# Residue replacements in an antibody Fv against YmcA

The target was the cell fate regulator YmcA from Kurthia.

Target sequence: MSHTKEEVLAKARQIAQMMEETEEVEFFKRAEKQIDANGKVSEIIAQMKALQKQAVNLQHFGKKQALAEVEAKIEALESTLYAMPIVEEFQVVQQEVNELLQMVSQTIVQRVDETTK

Starting Fv, with heavy (HC) and light (LC) chains each numbered sequentially: VH: EVQLQQSGTVLARPGASVKMSCKASGYTSTKYYIHWVKQRPGQGLEWIGTIDMGKGTASYNQKFKGKAKLTAVTSASTAYMEVSSLTNEDSAVYYCTRTGPPVPTRMDYWGQGTSVTVSS VL: DVLMTQTPLSLPVSLGDQASISCRSSQSLVDITGVNRLEWYLQKPGQSPKLLIYKASRQASGVPDRFSGSGSGTDFTLKISRVEAEDLGVYYCFQSGVRPTFGGGTKLEIK

The predicted pose of the binder on its target:
């Protein structure tokens, strides 16, 4: 049996609300707060963001030696940051949540296409 | 010089398993990761999984969980991939490639590939 | 998984032309440090792939200046300012996140 457009949209809203309340989304929200509240992680990220902006400018102006020095600093900070278990866990959870939201969107598009046949 | 030397061509029957190797030289392999990449004849590249050569831990593309198994022998600087329950869909060239550190980005050196042909 | 869509699938050119290849991802590739985790690879006929660009726009060592990458978020472009015979082959974009994925490839070939 086919579904009306209104039934598909109502189901999509229900799924979206359920996903916001899922254990995965709640875990992601808690992990994000722990990352943001961690002073060492926040400091490393701030330093890396500043260095990445410098690298973009140095590359734009063709300053190859200065760029290499900045990239070495970024690599050292990357080593420290990604050695922390909470950072590794956060990245996995973030991708999983994004994939779930993407899957819901694709299901809605597929069902709308089916109803317009 | 950095090199990844892969094991030779394999001809196999459906239902069998194949274990291929990727030997690293010219760098400290335990500081790096190895990605494994599949390419069927005339088709594109597909990521299979990644192994941390220092820790020996692996992560997989969901499509290849249960199909591929990644291991490493750190004292020999060698990564291995075993592909099981072979079908025609597994006929491909399989690459190993170095990535990192500190995270598995930038595949800067690639092995020459191992060709696997599965025929009935 | 992050879907990577490349266009065009095939790009016929004359030597000396400018070429432009597009890659679109199903989600943002910006990591927590502000870096676009997007890379470009070239596979020449009969060879293993070779890294051209990382961090969306940073040239790998030994890559000619005629190769440039641009874009951020979900939309990325590789440009070749003057195509040479050695540039022919298949170009792949690649997102280097937790579960990395390749684009479908773009074949650069002579008209």
């Amino acid at each position: 049996m086919s579904h009306t457009k209104e039934e598909v949209l109502a189901k999509a809203r229900q799924i979206a609300q359920m996903m916001e309340e899922t254990e995965e989304v709640e875990f992601f929200k808690r992990a994000e707060k722990q990352i943001d509240a961690n002073g060492k992680v926040s400091e490393i990220i701030a330093q890396m963001k500043a260095l990445q902006k410098q690298a973009v400018n140095l590359q734009h102006f063709g300053k190859k030696q200065a760029l290499a020095e900045v990239e070495a600093k970024i690599e050292a900070l990357e080593s420290t940051l990604y050695a922390m278990p909470i950072v590794e866990e956060f990245q996995v959870v973030q991708q999983e949540v994004n994939e779930l939201l993407q899957m819901v969107s694709q299901t809605i598009v597929q069902r709308v296409d089916e109803t317009t046949k | 010089e950095v090199q990844l030397q892969q094991s030779g061509t394999v001809l196999a029957r459906p239902g069998a398993s194949v274990k291929m190797s990727c030997k690293a030289s010219g760098y400290t392999s335990t500081k790096y990761y190895i990605h494994w990449v599949k390419q069927r004849p005339g088709q594109g590249l597909e990521w299979i999984g990644t192994i941390d050569m220092g820790k020996g831990t692996a992560s997989y593309n969901q499509k290849f969980k249960g199909k591929a198994k990644l291991t490493a022998v750190t004292s020999a600087s060698t990564a291995y991939m075993e592909v099981s329950s072979l079908t025609n869909e597994d006929s491909a060239v399989y690459y190993c490639t170095r990535t990192g550190p500190p995270v598995p980005t930038r595949m800067d050196y690639w092995g020459q590939g191992t060709s696997v042909t599965v025929s009935s | 998984d992050v879907l990577m869509t490349q266009t065009p699938l095939s790009l016929p050119v004359s030597l000396g032309d400018q070429a432009s290849i597009s890659c679109r991802s199903s989600q943002s590739l910006v990591d927590i440090t502000g870096v676009n985790r997007l890379e470009w690879y070239l596979q020449k006929p009969g060879q293993s792939p070779k890294l051209l660009i990382y961090k969306a726009s940073r040239q790998a060592s030994g890559v000619p200046d005629r190769f440039s990458g641009s874009g951020s978020g979900t939309d990325f472009t590789l440009k070749i300012s003057r195509v040479e015979a050695e540039d022919l082959g298949v170009y792949y974009c690649f997102q280097s996140g937790v579960r990395p994925t390749f684009g479908g490839g773009t074949k650069l070939e002579i008209k």

All structures and changes in binding described here were predicted by computer, and none was measured in the lab.

## Round 1: LC T33->W and S57->V

Together, LC T33->W and S57->V were predicted to be very harmful. T33, in CDR-L1, had rested against target M48, while the backbone of S57, in CDR-L2, had hydrogen-bonded to target Q59. The new complex could not be modelled reliably, so crowding by the bulky tryptophan was only a possible explanation. The starting design remained the parent sequence.

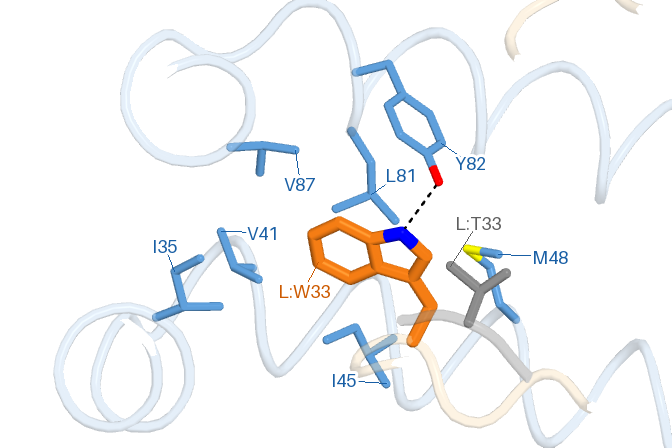
LC T33->W near target I45, M48 and Y82, with the old side chain gray, the new one orange and target residues blue. Throughout, dashed lines are the polar contacts of just the one model drawn; the text counts only contacts that most of the models share.

## Round 2: HC R106->N, LC T33->W and Y54->K

Combining HC R106->N with LC T33->W and Y54->K gave a large predicted loss, and the set was discarded. R106, in CDR-H3, had formed a salt bridge with target E75, and framework Y54 had hydrogen-bonded to target E71. Again, no dependable placement emerged. Suspicion fell on the recurring tryptophan, although it was never tested alone.

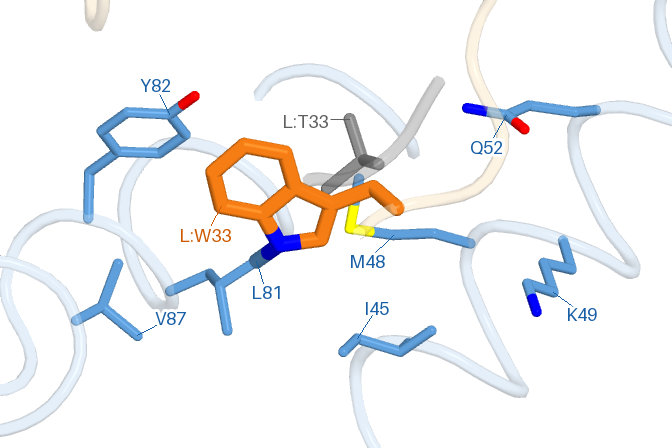
LC T33->W among target M48, K49, Q52 and Y82.

## Round 3: HC P101->S

With HC P101->S, the modelled interaction got stronger. This CDR-H3 proline had made no consistent contact, and serine only grazed target E75, E78 and S79.

The clearer changes lay elsewhere. HC P102 traded target E78 for A83, HC R106 moved its salt bridge from target E75 to E71, and LC Q27 gained a hydrogen bond to the backbone of target Q95. Because proline restricts the backbone, its removal may have let the loop settle differently. S101 entered the parent sequence.

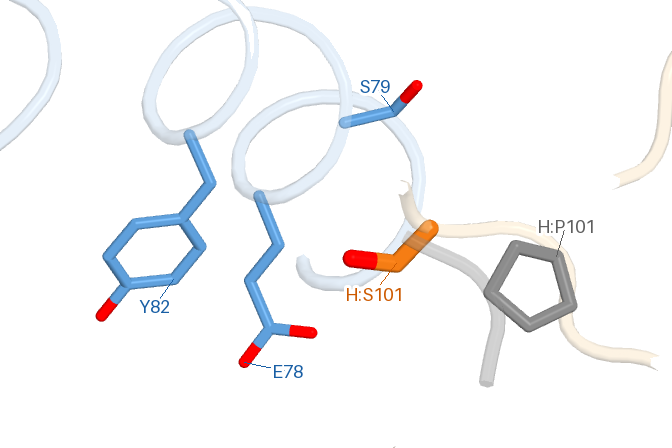
HC P101->S beside target E78, S79 and Y82.

## Round 4: LC R58->I

LC R58->I was predicted to be harmless but offered no gain, and it was not kept. The CDR-L2 arginine had made a salt bridge with target E71 and a hydrogen bond to target Q59. Isoleucine simply leaned against that glutamine, while LC T33 gained a hydrogen bond to target Q52. The salt bridge thus appeared dispensable in this background.

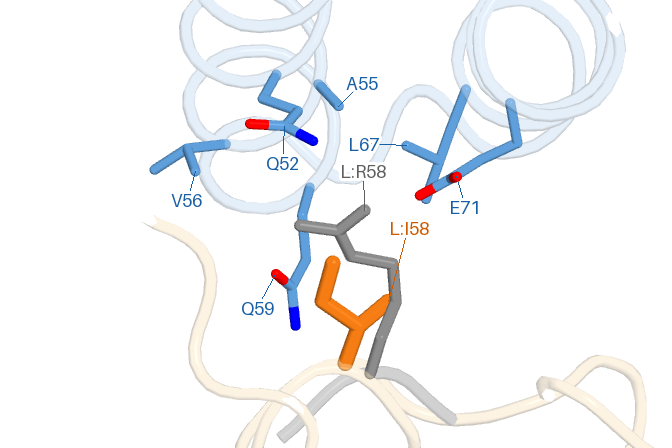
LC R58->I with target Q52, Q59 and E71.

## Round 5: LC Y54->F and K55->Y

The pair LC Y54->F and K55->Y ranked higher and joined the parent sequence. Lacking a hydroxyl, F54 lost the hydrogen bond to target E71 but still lay against it. In CDR-L2, Y55 exchanged lysine's salt bridge with target E71 and hydrogen bond to target Q52 for a hydrogen bond to target E78.

HC R106 also lost its bridge to target E71, and LC R58 its hydrogen bond to target Q59. Burying polar groups costs them their bound water, so aromatic rings may have suited this patch better. Neither replacement could be credited separately.

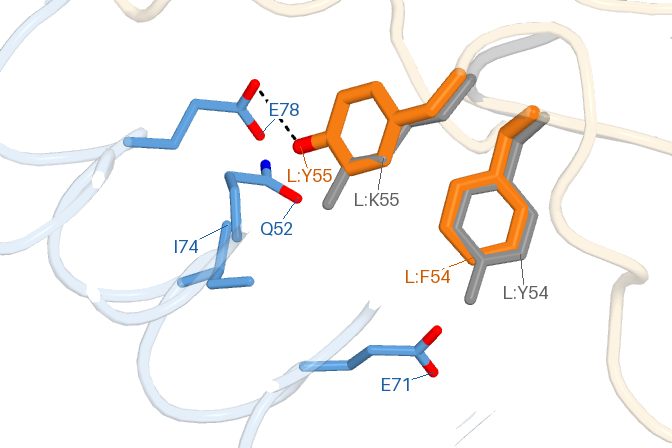
LC Y54->F and K55->Y facing target Q52, E71, I74 and E78.

## Round 6: LC Q27->K

On its own, LC Q27->K was expected to hurt and was set aside. This CDR-L1 glutamine had nestled against target Q95 and N98, hydrogen-bonding to N98 and the Q95 backbone. Lysine instead formed a salt bridge with target E24. HC P102 lost its contact with target A83, LC V2 with target Q95, and LC D1 its backbone hydrogen bond to target E99. The new charge pair apparently did not repay these losses.

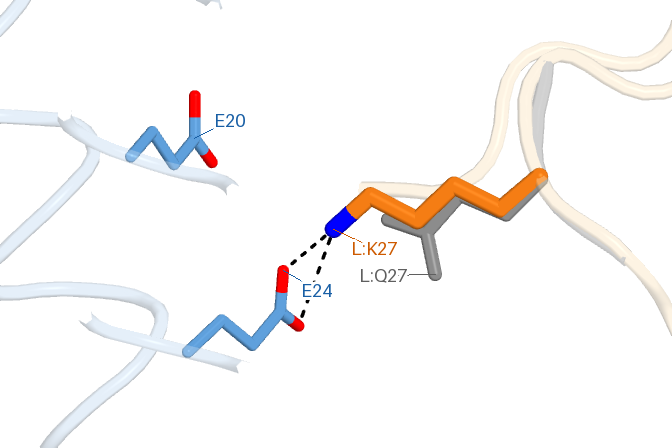
LC Q27->K near target E20 and E24, with the old binder laid onto the new pose.

## Round 7: LC Y55->F and R58->N

LC Y55->F with R58->N weakened the modelled interaction, so the parent sequence stood. F55 touched target I74 but could not hydrogen-bond to target E78. The short N58 only brushed target A55 and Q59, giving up arginine's hydrogen bond to target Q52 and salt bridge with target E71. Losses at either position could have mattered, despite new hydrogen bonds from LC T33 and LC Q59.

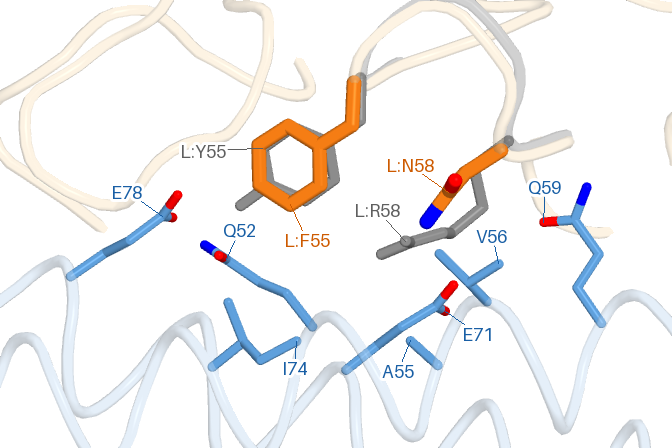
LC Y55->F and R58->N with target Q52, Q59, E71, I74 and E78.

## Round 8: LC G34->D

The ranking held about level with LC G34->D. Glycine at this CDR-L1 position had no lasting contact, whereas aspartate formed a salt bridge with target K49. Meanwhile, LC R99 lost its bridge to target E96, perhaps cancelling any benefit. Glycine stayed.

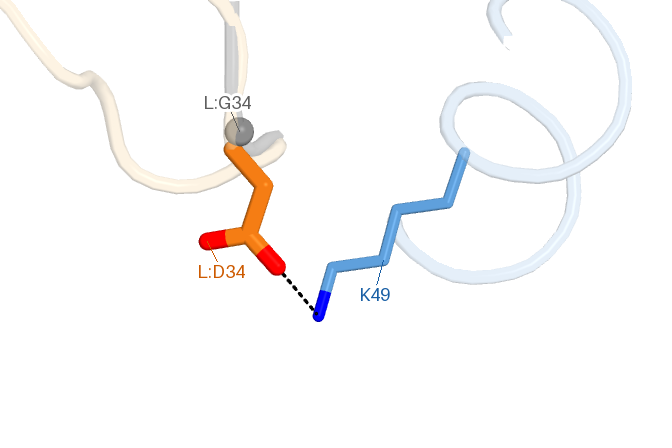
LC G34->D next to target K49.

## Round 9: HC V103->N, LC T33->G and R58->T

A design carrying HC V103->N, LC T33->G and LC R58->T ranked far lower and was dropped. V103, in CDR-H3, had sat against target Y82, T33 against target M48, and R58 had bonded to target Q52 and E71. The incoming residues made only glancing contacts. Loosening several loops at once plausibly caused the decline, though the individual shares were unknown.

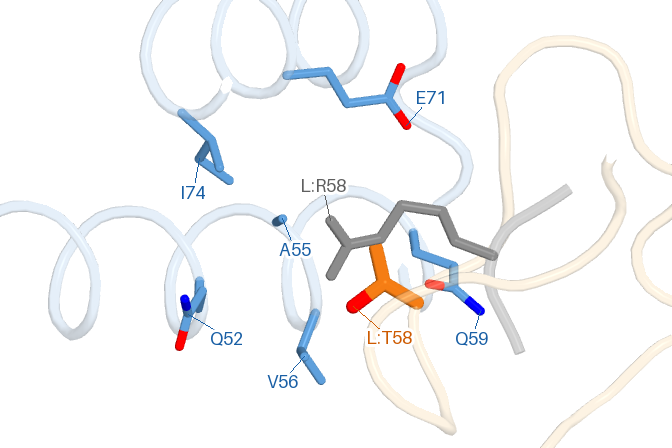
LC R58->T near target Q52, Q59 and E71.

## Round 10: HC G100->K and LC F54->Y

HC G100->K plus LC F54->Y was predicted to be neutral, and neither was adopted here. K100, in CDR-H3, kept glycine's backbone hydrogen bond to target S79 and added contact with target E75. Y54 regained its hydrogen bond to target E71, and HC R106 its salt bridge there. The added contacts did not explain the flat result.

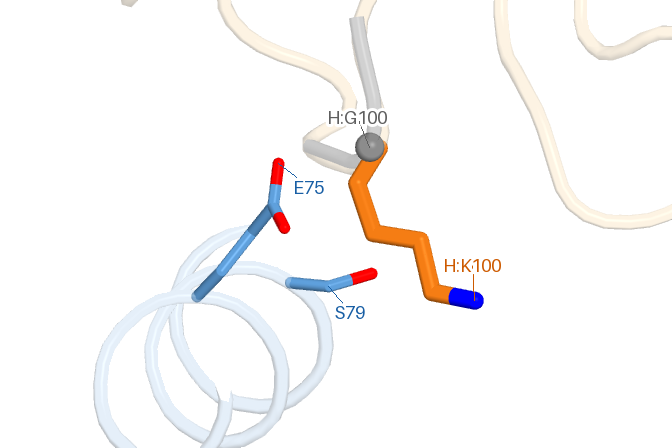
HC G100->K beside target E75 and S79.

## Round 11: LC I32->V, R37->K and V98->K

A predicted loss followed LC I32->V, R37->K and V98->K, leaving the parent sequence unchanged. In CDR-L1, the shorter V32 lost isoleucine's hydrophobic contacts with target I45, L81 and F90. K37 preserved the salt bridge with target E78 but not the contact with target Y82. In CDR-L3, V98 had touched target E88, Q91 and V92, whereas lysine found no stable partner. Poorer packing seemed the common thread, even where the replacements looked conservative.

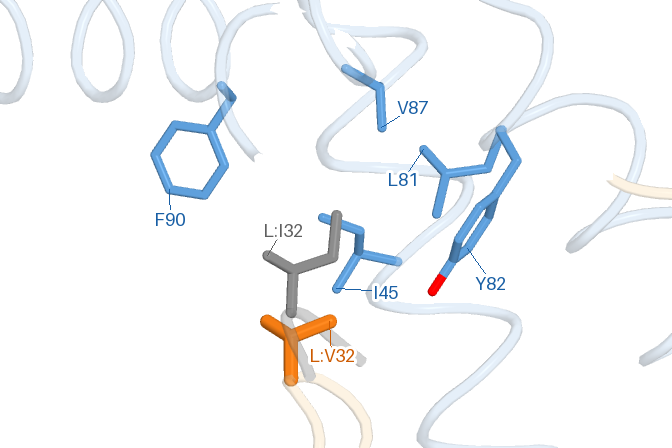
LC I32->V facing target I45, L81 and F90.

## Round 12: HC G100->N

HC G100->N left the modelled interaction essentially unchanged and was not retained. Asparagine preserved the backbone hydrogen bond to target S79 and added a hydrogen bond to target E75. That new bond may merely have replaced one with water.

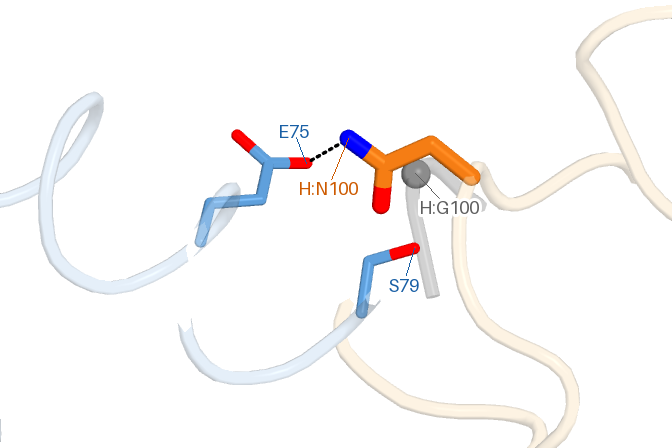
HC G100->N with target E75 and S79.

## Round 13: HC S101->A and LC R58->Y

Pairing HC S101->A with LC R58->Y was predicted to be harmful, and both were rejected. Alanine settled against target E78, which serine had only skimmed. Tyrosine covered target Q52, A55 and V56 and hydrogen-bonded to the Q52 backbone, but forfeited the salt bridge with target E71. LC Q27 also lost its bond to the target Q95 backbone. These losses may have outweighed the extra packing.

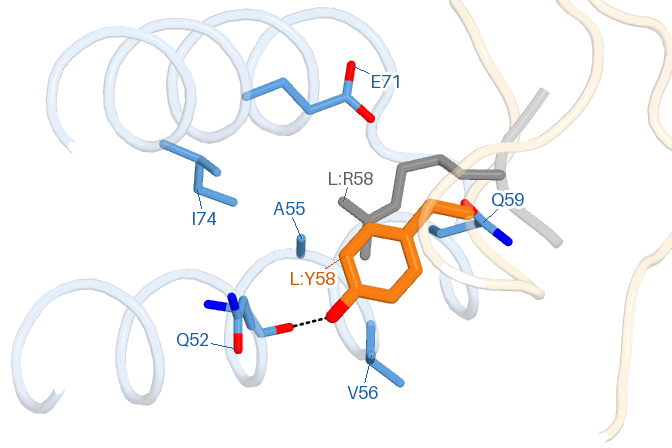
LC R58->Y among target Q52, A55, V56 and E71.

## Round 14: HC G100->K, LC Q27->K and G97->V

HC G100->K with LC Q27->K and G97->V produced a predicted gain, and all were kept. K100 again added contact with target E75 while holding the backbone bond to target S79. K27 gave up glutamine's hydrogen bonds and lay against target E24 and N98. V97, in CDR-L3, lightly touched target Q91 and Q94, where glycine had no regular contact.

HC R106 recovered its bridge to target E71, and backbone hydrogen bonds formed from LC D1 to target Q102 and from LC Q59 to target Q59. Some earlier contacts of LC D1, V2 and S26 disappeared. Since K27 alone had ranked lower and K100 had belonged to a neutral pair, either V97 or the combination may have been responsible.

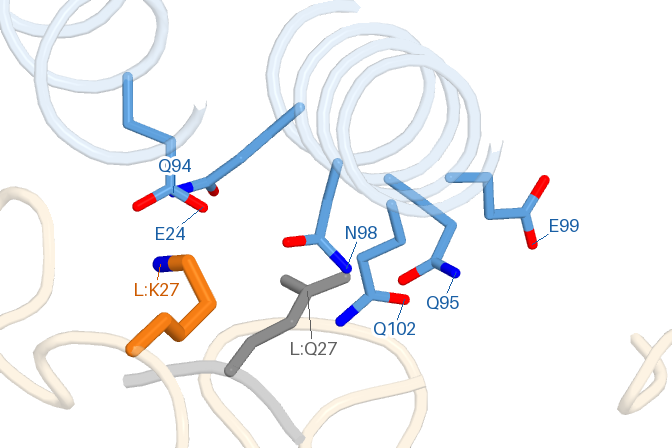
LC Q27->K near target E24, Q95 and N98.

## The resulting design

The round 14 design was the best overall and ranked far higher than the start. It carried HC G100->K and P101->S, with LC Q27->K, Y54->F, K55->Y and G97->V.

Final sequence: VH: EVQLQQSGTVLARPGASVKMSCKASGYTSTKYYIHWVKQRPGQGLEWIGTIDMGKGTASYNQKFKGKAKLTAVTSASTAYMEVSSLTNEDSAVYYCTRTKSPVPTRMDYWGQGTSVTVSS VL: DVLMTQTPLSLPVSLGDQASISCRSSKSLVDITGVNRLEWYLQKPGQSPKLLIFYASRQASGVPDRFSGSGSGTDFTLKISRVEAEDLGVYYCFQSVVRPTFGGGTKLEIK

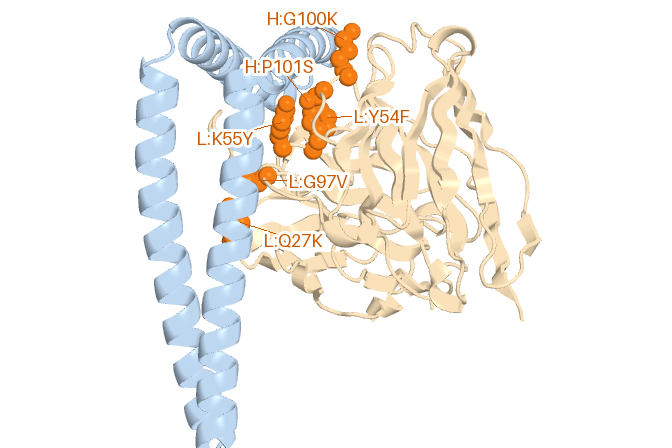
The whole final complex, with the target pale blue, the binder pale orange and side chains that differ from the start as orange spheres.

## What the predictions favored

The predictions favored positive charges and hydrogen-bond donors along the target's acidic helix. HC R106 and LC R58 paired with target E71, while HC R106, LC R37 and the LC Y55 hydroxyl engaged target E78. Nearby, aromatic LC F54 and Y55 were favored as a pair, and serine over proline at HC 101 was the only gain traced to a single replacement. HC 100 bonded through its backbone and accepted glycine, asparagine or lysine.

Nonpolar contact carried much of the rest: HC P102 and V103 against target Y82, LC I32 against target F90, LC T33 against target M48, and LC V98 against target Q94 and Q95. The predictions argued against tryptophan or glycine at LC 33, a shorter side chain at LC 32, and polar residues at HC 103 or LC 98, although each was tried only in combination. They also disfavored LC K27 on its own, and did not reliably reward simply adding a salt bridge or hydrogen bond.